# A nanobody against a DUF2007 domain-containing protein from Thermaceae

Target, a DUF2007 domain-containing protein (possibly a single domain of it): MAALHLTRESSPEGLPPEVCREVRAWLEAHEVNELVLDLTAEGFGVWIDPEPDAIPVGLVPLEALRNPRALVACLEEAYRVYLSGLNSSD

Starting nanobody: QVQLVESGGGLVQAGGSLRLSCAASGRTDSINVTGWFRQAPGKERESVAAILIVNGVTHYADSVKGRFTISRDNSKNTVYLQMNSLKPEDTAVYYCAAGRKGYTTREEKYNYWGQGTQVTVSS

Folding the sequences together gives this model.
């Protein structure tokens, strides 16, 4: 199964339009350029603006991919973890 | 400072299992990620598995997926690597490592390292 790549300008086939719309709005609001969701043993791993060799910073349960509100909640949690990795430079 | 101590290595027959432990002490509240790396003779050290401390999200090298499981206990001071269905090619020194920043498999981003524990899988 291929990873799902979402940007502010493009979305993959295989997600409902309502979900894609909500994710795009979320990317805009958080100034995120690329979101990758890829299947792992535990669900869809979340990568936010990943560098090479990045590991996921969050997890999206399979059922949340159909629910824009639930998906955004998962992204908010993943975003907080992502930010903690960036802020370690200070 | 943080100290990491591995245990649980040893000699095991192919198909067998081992459980490695990584006990962390010191200022562990600064650790965001803990991982296991391994180095076989004549090879570069490679990432095996990693776990994010805050939310428990895990990541595995393709060569160990389905056979190895990384986990942590509720105290979050000890991380484990359960190794099942071991193969001779899993023979290596296994290192526990912890990082304060960056969520990655790149070893240069890990600030603290244990001494390593030998795992030998006989055929």
């Amino acid at each position: 199964m291929a990873a799902l790549h979402l940007t502010r300008e493009s979305s993959p086939e295989g997600l409902p339009p309502e979900v894609c719309r909500e994710v795009r709005a979320w990317l805009e609001a958080h100034e995120v350029n690329e979101l990758v969701l890829d299947l792992t043993a535990e669900g869809f791993g979340v990568w936010i603006d990943p560098e090479p060799d990045a590991i996921p910073v969050g997890l999206v349960p399979l059922e949340a991919l159909r629910n824009p509100r639930a998906l955004v909640a998962c992204l908010e949690e993943a975003y907080r973890v992502y930010l903690s990795g960036l802020n370690s430079s200070d | 400072q943080v100290q990491l101590v591995e245990s649980g290595g040893g000699l095991v027959q192919a198909g067998g299992s081992l459980r490695l432990s990584c006990a962390a002490s010191g200022r562990t509240d600064s650790i965001n990620v803990t991982g296991w790396f391994r180095q076989a003779p004549g090879k570069e050290r490679e990432s095996v598995a990693a776990i994010l401390i805050v939310n428990g999200v895990t990541h595995y090298a393709d060569s160990v997926k389905g056979r190895f499981t990384i986990s942590r206990d509720n105290s979050k001071n000890t991380v484990y690597l359960q190794m099942n269905s071991l193969k001779p090619e899993d023979t290596a020194v296994y290192y526990c490592a912890a990082g304060r920043k960056g969520y990655t498999t790149r070893e240069e981003k890990y600030n603290y390292w244990g001494q390593g524990t030998q795992v030998t899988v006989s055929s």

The site comprises a target loop (E51–P56), the following strand (V57–L59), a helix face (V81–L86) and nearby E42. The nanobody's CDR2 lies along the strand, while CDR3 pairs with the loop's backbone and places Y103 between strand and helix.

All structures and binding outcomes here are computed, not measured. Both chains are numbered sequentially, without an antibody numbering scheme. Mutations are always in the nanobody, and each design is compared with the baseline, the best design up to that point.

## CDR2 and the approach to the target's tail

If V54T+N55H+T58E+K101R were introduced, binding would probably be severely compromised. The baseline's V54 touches target V81, N55 hydrogen-bonds to the backbone of target V57, T58 bonds to target E42, and K101 rests against target S88. The variant cannot be placed reliably. Repulsion between the new glutamate and E42 is one possible cause.

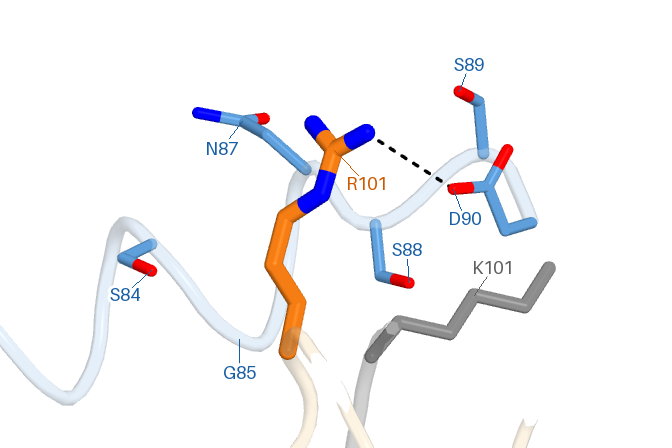
K101R near target S88, S89 and D90, with the old side chain gray, the new one orange and target residues blue. Dashes in these pictures mark polar contacts in a single prediction; only those that persist from model to model count as bonds in the text.

R100T+N111D gives a better predicted binder and becomes the baseline. R100 only grazes target S88, whereas T100 hydrogen-bonds to it through its own backbone. Position 111 makes no lasting contact either way. The new bond may help, but the two mutations cannot be separated.

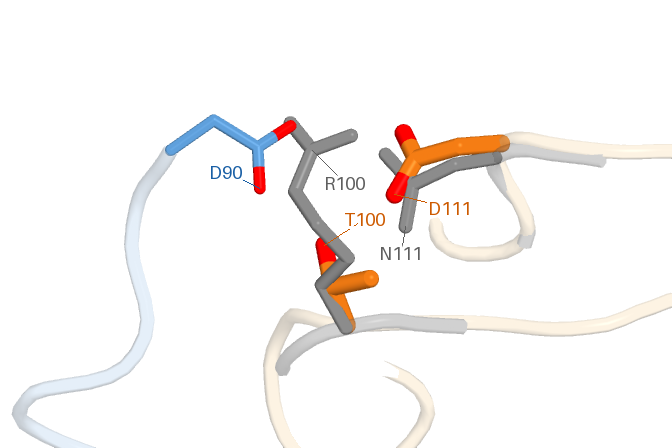
R100T+N111D, with target D90.

The D29S+T100V mutant shows diminished predicted binding. Position 29 stays off the target, and V100 loses the bond to S88. Valine resembles threonine but lacks its hydroxyl, so a shift in the local backbone is conceivable.

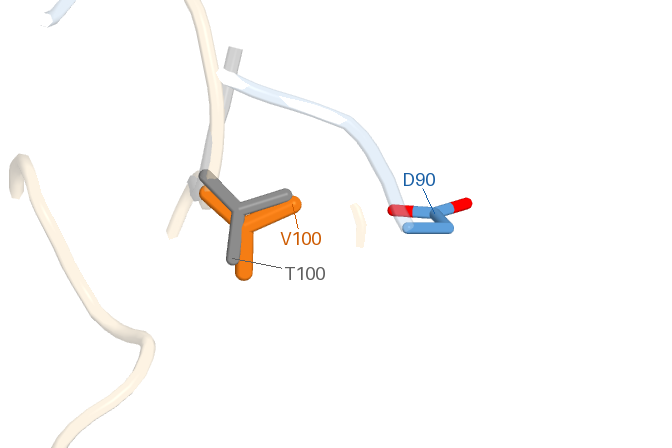
T100V, with target D90.

Introducing T34I+G99L increases the computed affinity, and both mutations are retained. Neither position holds the target before or after. However, nanobody V33 now meets target I55, and Y103 gains contact with target Y82 and a hydrogen bond to the V81 backbone. The more hydrophobic side chains may support the binding loops from behind.

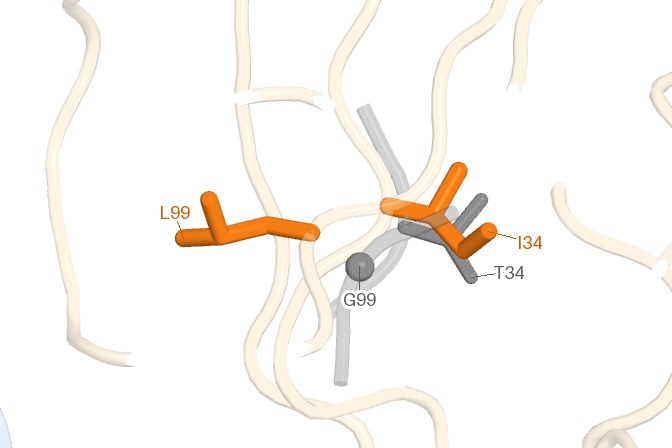
T34I+G99L, with no target residue close enough to be drawn.

## Between strand and helix

With H59L+Y103L, binding would probably be much weaker. L59 preserves the histidine's contacts with target I55 and P56. L103 keeps its backbone bond to I55 but loses the tyrosine's packing against target I55, V57, V81 and Y82 and its hydrogen bonds to the helix. Nanobody G102 also loses its bond to target G85. Leucine seems unable to replace a ring that offers both breadth and a hydroxyl.

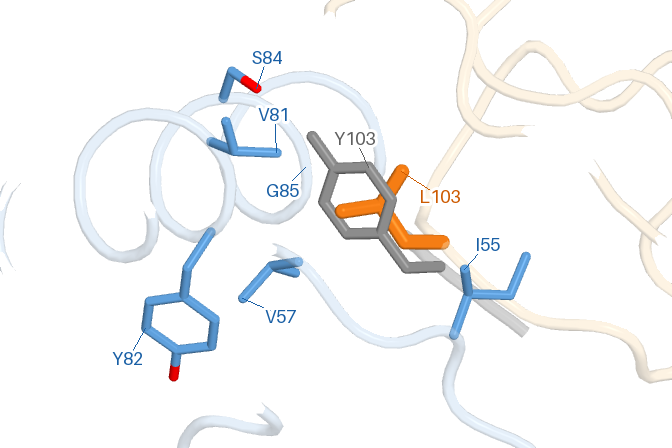
Y103L among target I55, V57, V81, Y82 and G85.

N32P+L52I+Y103N+T105S yields a worse predicted binder. P32 gives up faint contacts with target G85 and S88, I52 adds contact with target V81, and S105 retains the bonds to target D53. N103 still pairs with the I55 backbone and touches target V57, but no longer reaches the helix, a plausible source of the loss. Several CDR2 contacts also disappear.

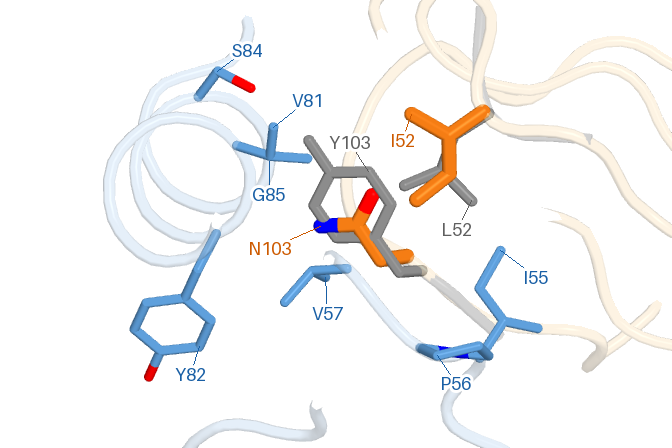
Y103N and L52I beside target I55, V57, V81 and Y82.

In the D29F+L52V+G102L+T104H mutant, predicted binding is enhanced, and this design becomes the baseline. L102 keeps the glycine's backbone bond to target G85 while adding a side chain against target E51 and L86. H104 trades a bond to the D53 backbone for contact with E51. V52 holds target I55 but releases target V57, and F29 stays clear of the target. The added packing may outweigh these losses and that of a T105 bond to D53.

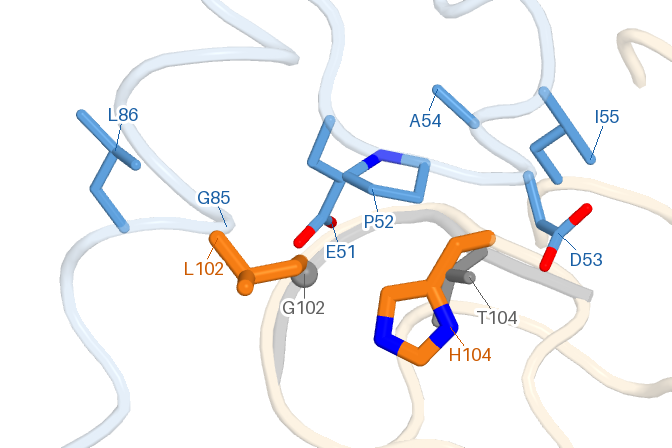
T104H and G102L near target E51, D53, G85 and L86.

Introducing S30D+N32L+V54N+Y103S sharply lowers the modelled affinity, leaving no dependable binding geometry. The baseline's S30 and N32 have little or no target contact, but V54 and Y103 both cover target V81. Small polar replacements would probably leave that hydrophobic surface poorly matched.

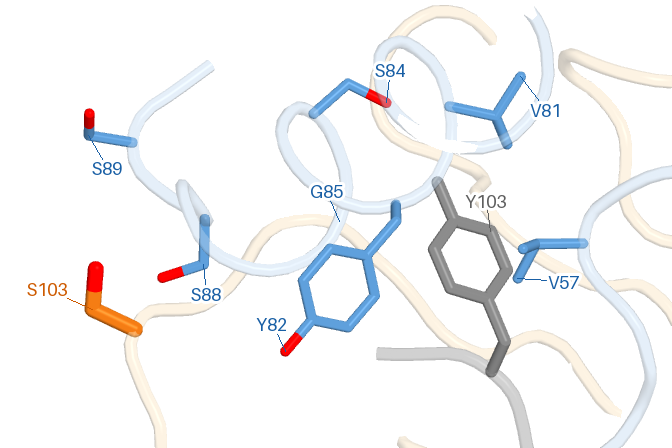
Y103S, overlaid on the baseline's pose, near target V81, Y82 and G85.

## The acidic loop and its neighbours

If F29E+T105L were made, binding would probably suffer greatly. F29 has no steady partner, while T105 pairs backbone to backbone with target D53. Leucine could in principle do the same, yet no convincing complex emerges. A larger, nonpolar side chain may fit badly beside the aspartate.

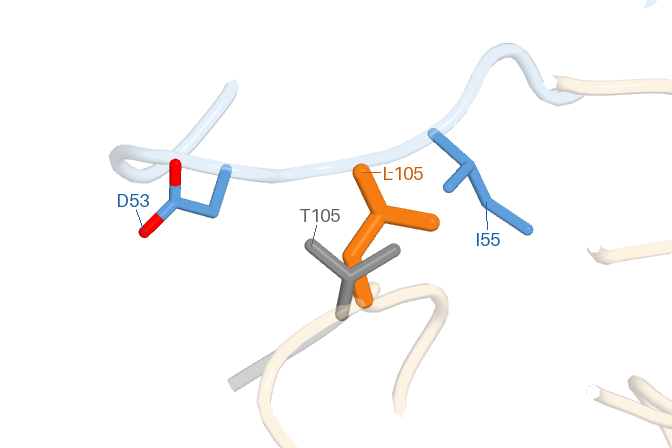
T105L beside target D53 and I55.

V33F+A50F+T105W+R106M makes a far worse predicted binder, with an uncertain position on the target. The baseline's V33 and, marginally, A50 touch target I55, so phenylalanines could crowd it. Tryptophan adds bulk beside D53. Methionine cannot reproduce the salt bridge that R106 now forms with target E51, or its hydrogen bond to the P52 backbone.

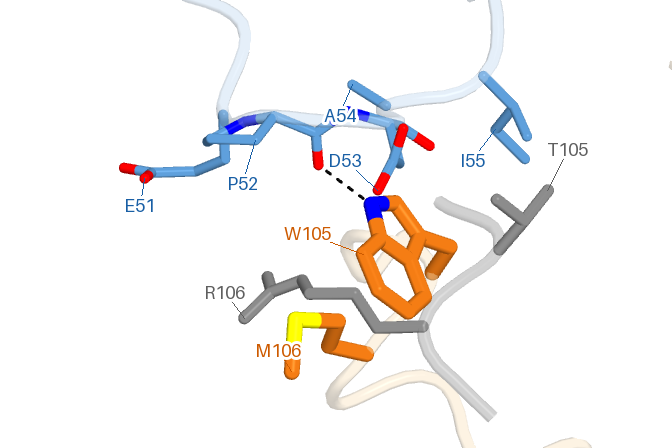
T105W and R106M along the target loop from E51 to I55.

For the N32R+N55Y mutant, predicted binding is greatly diminished and the arrangement is unresolved. N32 only brushes target G85, but N55 bonds to the backbone of target V57. Its short amide may suit that strand edge in a way that a long aromatic side chain cannot.

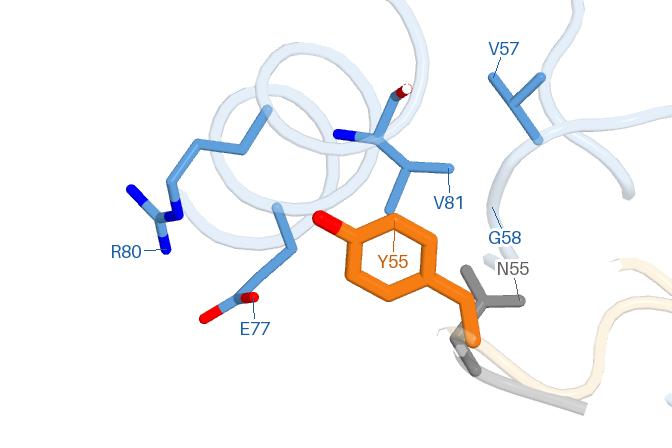
N55Y, overlaid on the baseline's pose, near target V57, G58, R80 and V81.

Introducing H59Y+T100S+H104Y+R106T strongly decreases the computed affinity, and the complex is no longer well defined. The tyrosines enlarge the residues lying against target I55 and P56 (H59) and target E51 (H104). T100 has no steady contact left to lose in this baseline. Threonine at 106 lacks arginine's reach and charge, which may matter at this acidic loop.

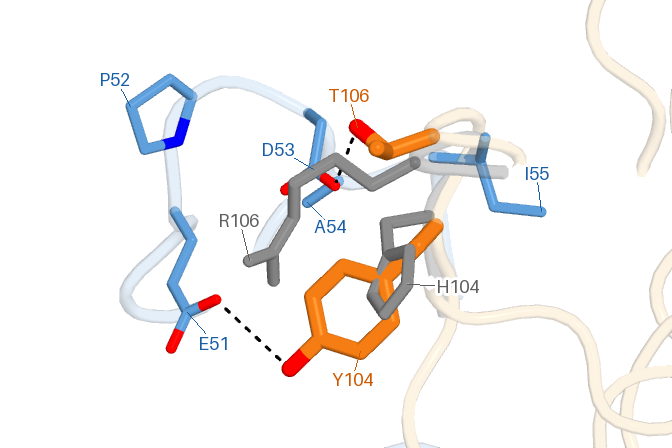
H104Y and R106T near target E51, P52 and D53.

## The strand edge and the helix face

With T58Y+Y103W, binding would probably be heavily impaired, and the nanobody finds no trustworthy placement. T58 bonds to target E42, while Y103 bonds to target V81, S84 and G85. Tryptophan is larger and has no hydroxyl, so aromatic character alone may not suffice, although T58Y could equally be responsible.

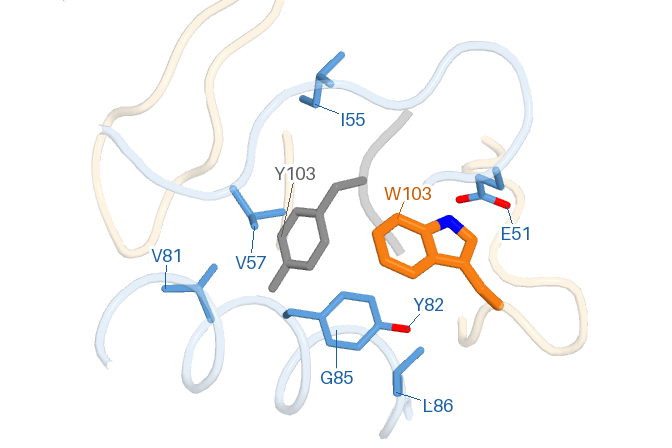
Y103W, overlaid on the baseline's pose, among target I55, V57, V81 and Y82.

F29V+S30L+N55G+Y103N produces a much poorer predicted binder, whose contacts cannot be assigned. The baseline's F29 and S30 lie off the target. The other mutations remove both the amide that bonds to target V57 and the ring spanning strand and helix, plausibly loosening CDR2 and CDR3 together.

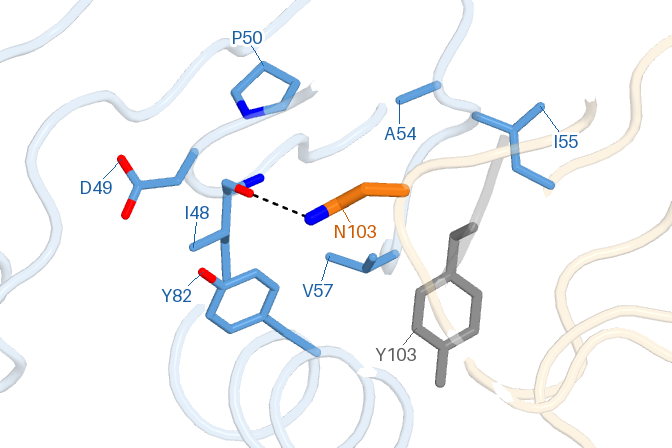
Y103N, with target I48, P50, I55, V57 and Y82.

The S30D+V52L mutant has greatly reduced predicted binding and no credible docking position. S30 has no steady contact, and V52 touches target I55. Earlier baselines accommodated leucine at 52, so the contacts do not explain this result. Either the aspartate or the changed surroundings of the leucine could be at fault.

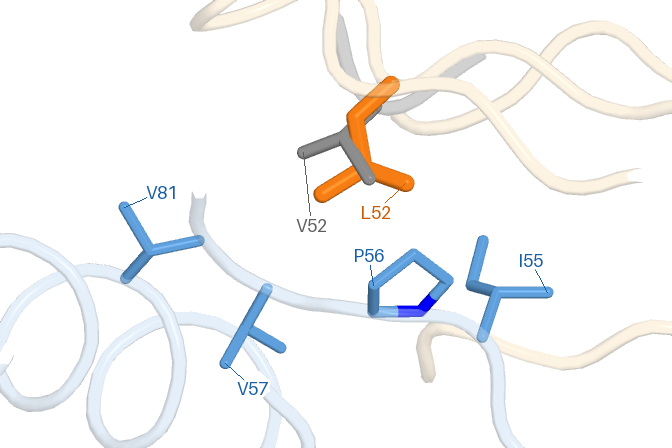
V52L beside target I55, P56, V57 and V81.

Introducing V54I+T100I+Y103D+R106L steeply lowers the expected affinity, with no reliable complex modelled. I54 enlarges the residue facing target V81, and I100 replaces one with no steady contact. Aspartate at 103 would bring charge to a largely hydrophobic patch, while leucine at 106 forfeits the salt bridge to target E51.

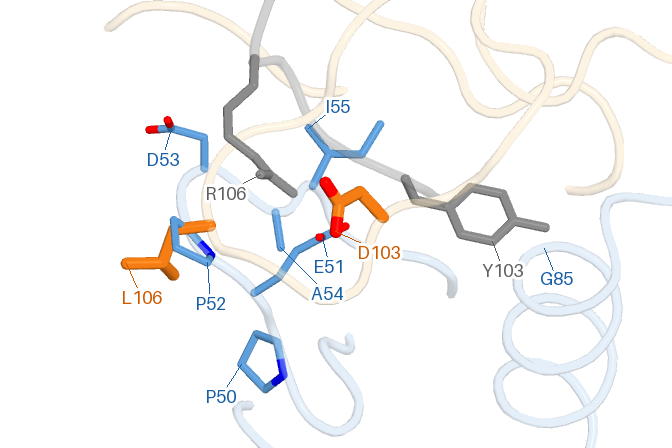
Y103D and R106L, overlaid on the baseline's pose, near target E51, D53, I55 and G85.

## The interface as a whole

The best design combines R100T+N111D, T34I+G99L and D29F+L52V+G102L+T104H. It is predicted to bind far better than the starting nanobody, with a confidently modelled interface.

Its sequence is: QVQLVESGGGLVQAGGSLRLSCAASGRTFSINVIGWFRQAPGKERESVAAIVIVNGVTHYADSVKGRFTISRDNSKNTVYLQMNSLKPEDTAVYYCAALTKLYHTREEKYDYWGQGTQVTVSS

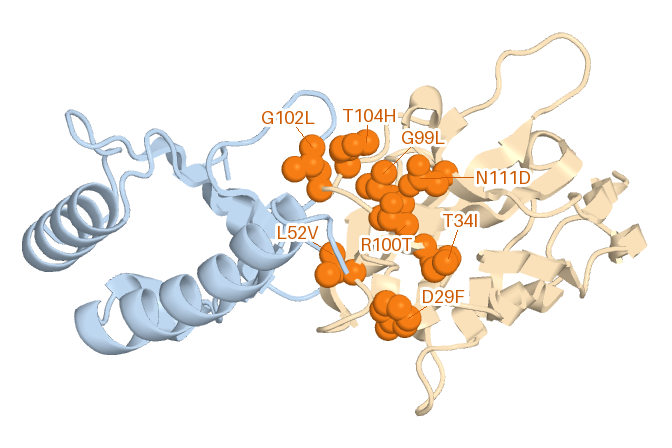
The final complex, with the target pale blue, the nanobody pale orange and side chains that differ from the start as orange spheres.

Because mutations always came in groups, preferences at single positions remain inferences. The predictions favor tyrosine at nanobody position 103, where its ring covers target I55, V57, V81 and Y82 and it hydrogen-bonds to the helix. Every design replacing it fares worse. Around it, they favor leucine at 102 against target L86, histidine at 104 against E51, a small residue such as threonine at 105 beside D53, and arginine at 106 to complement the acidic loop.

In CDR2, the predictions favor compact hydrophobic residues, with V52 on target I55, V54 on target V81 and nanobody V57 along the strand. These are accompanied by H59 over target I55 and P56, and by short hydrogen-bonding side chains at 55 and 58 for the strand backbone and E42. Hydrophobic residues at 34 and 99 may help indirectly. The changes to avoid are added bulk at 33, 50, 55, 58 or 105, acidic residues at 30, 58 or 103, and loss of the positive charge at 106.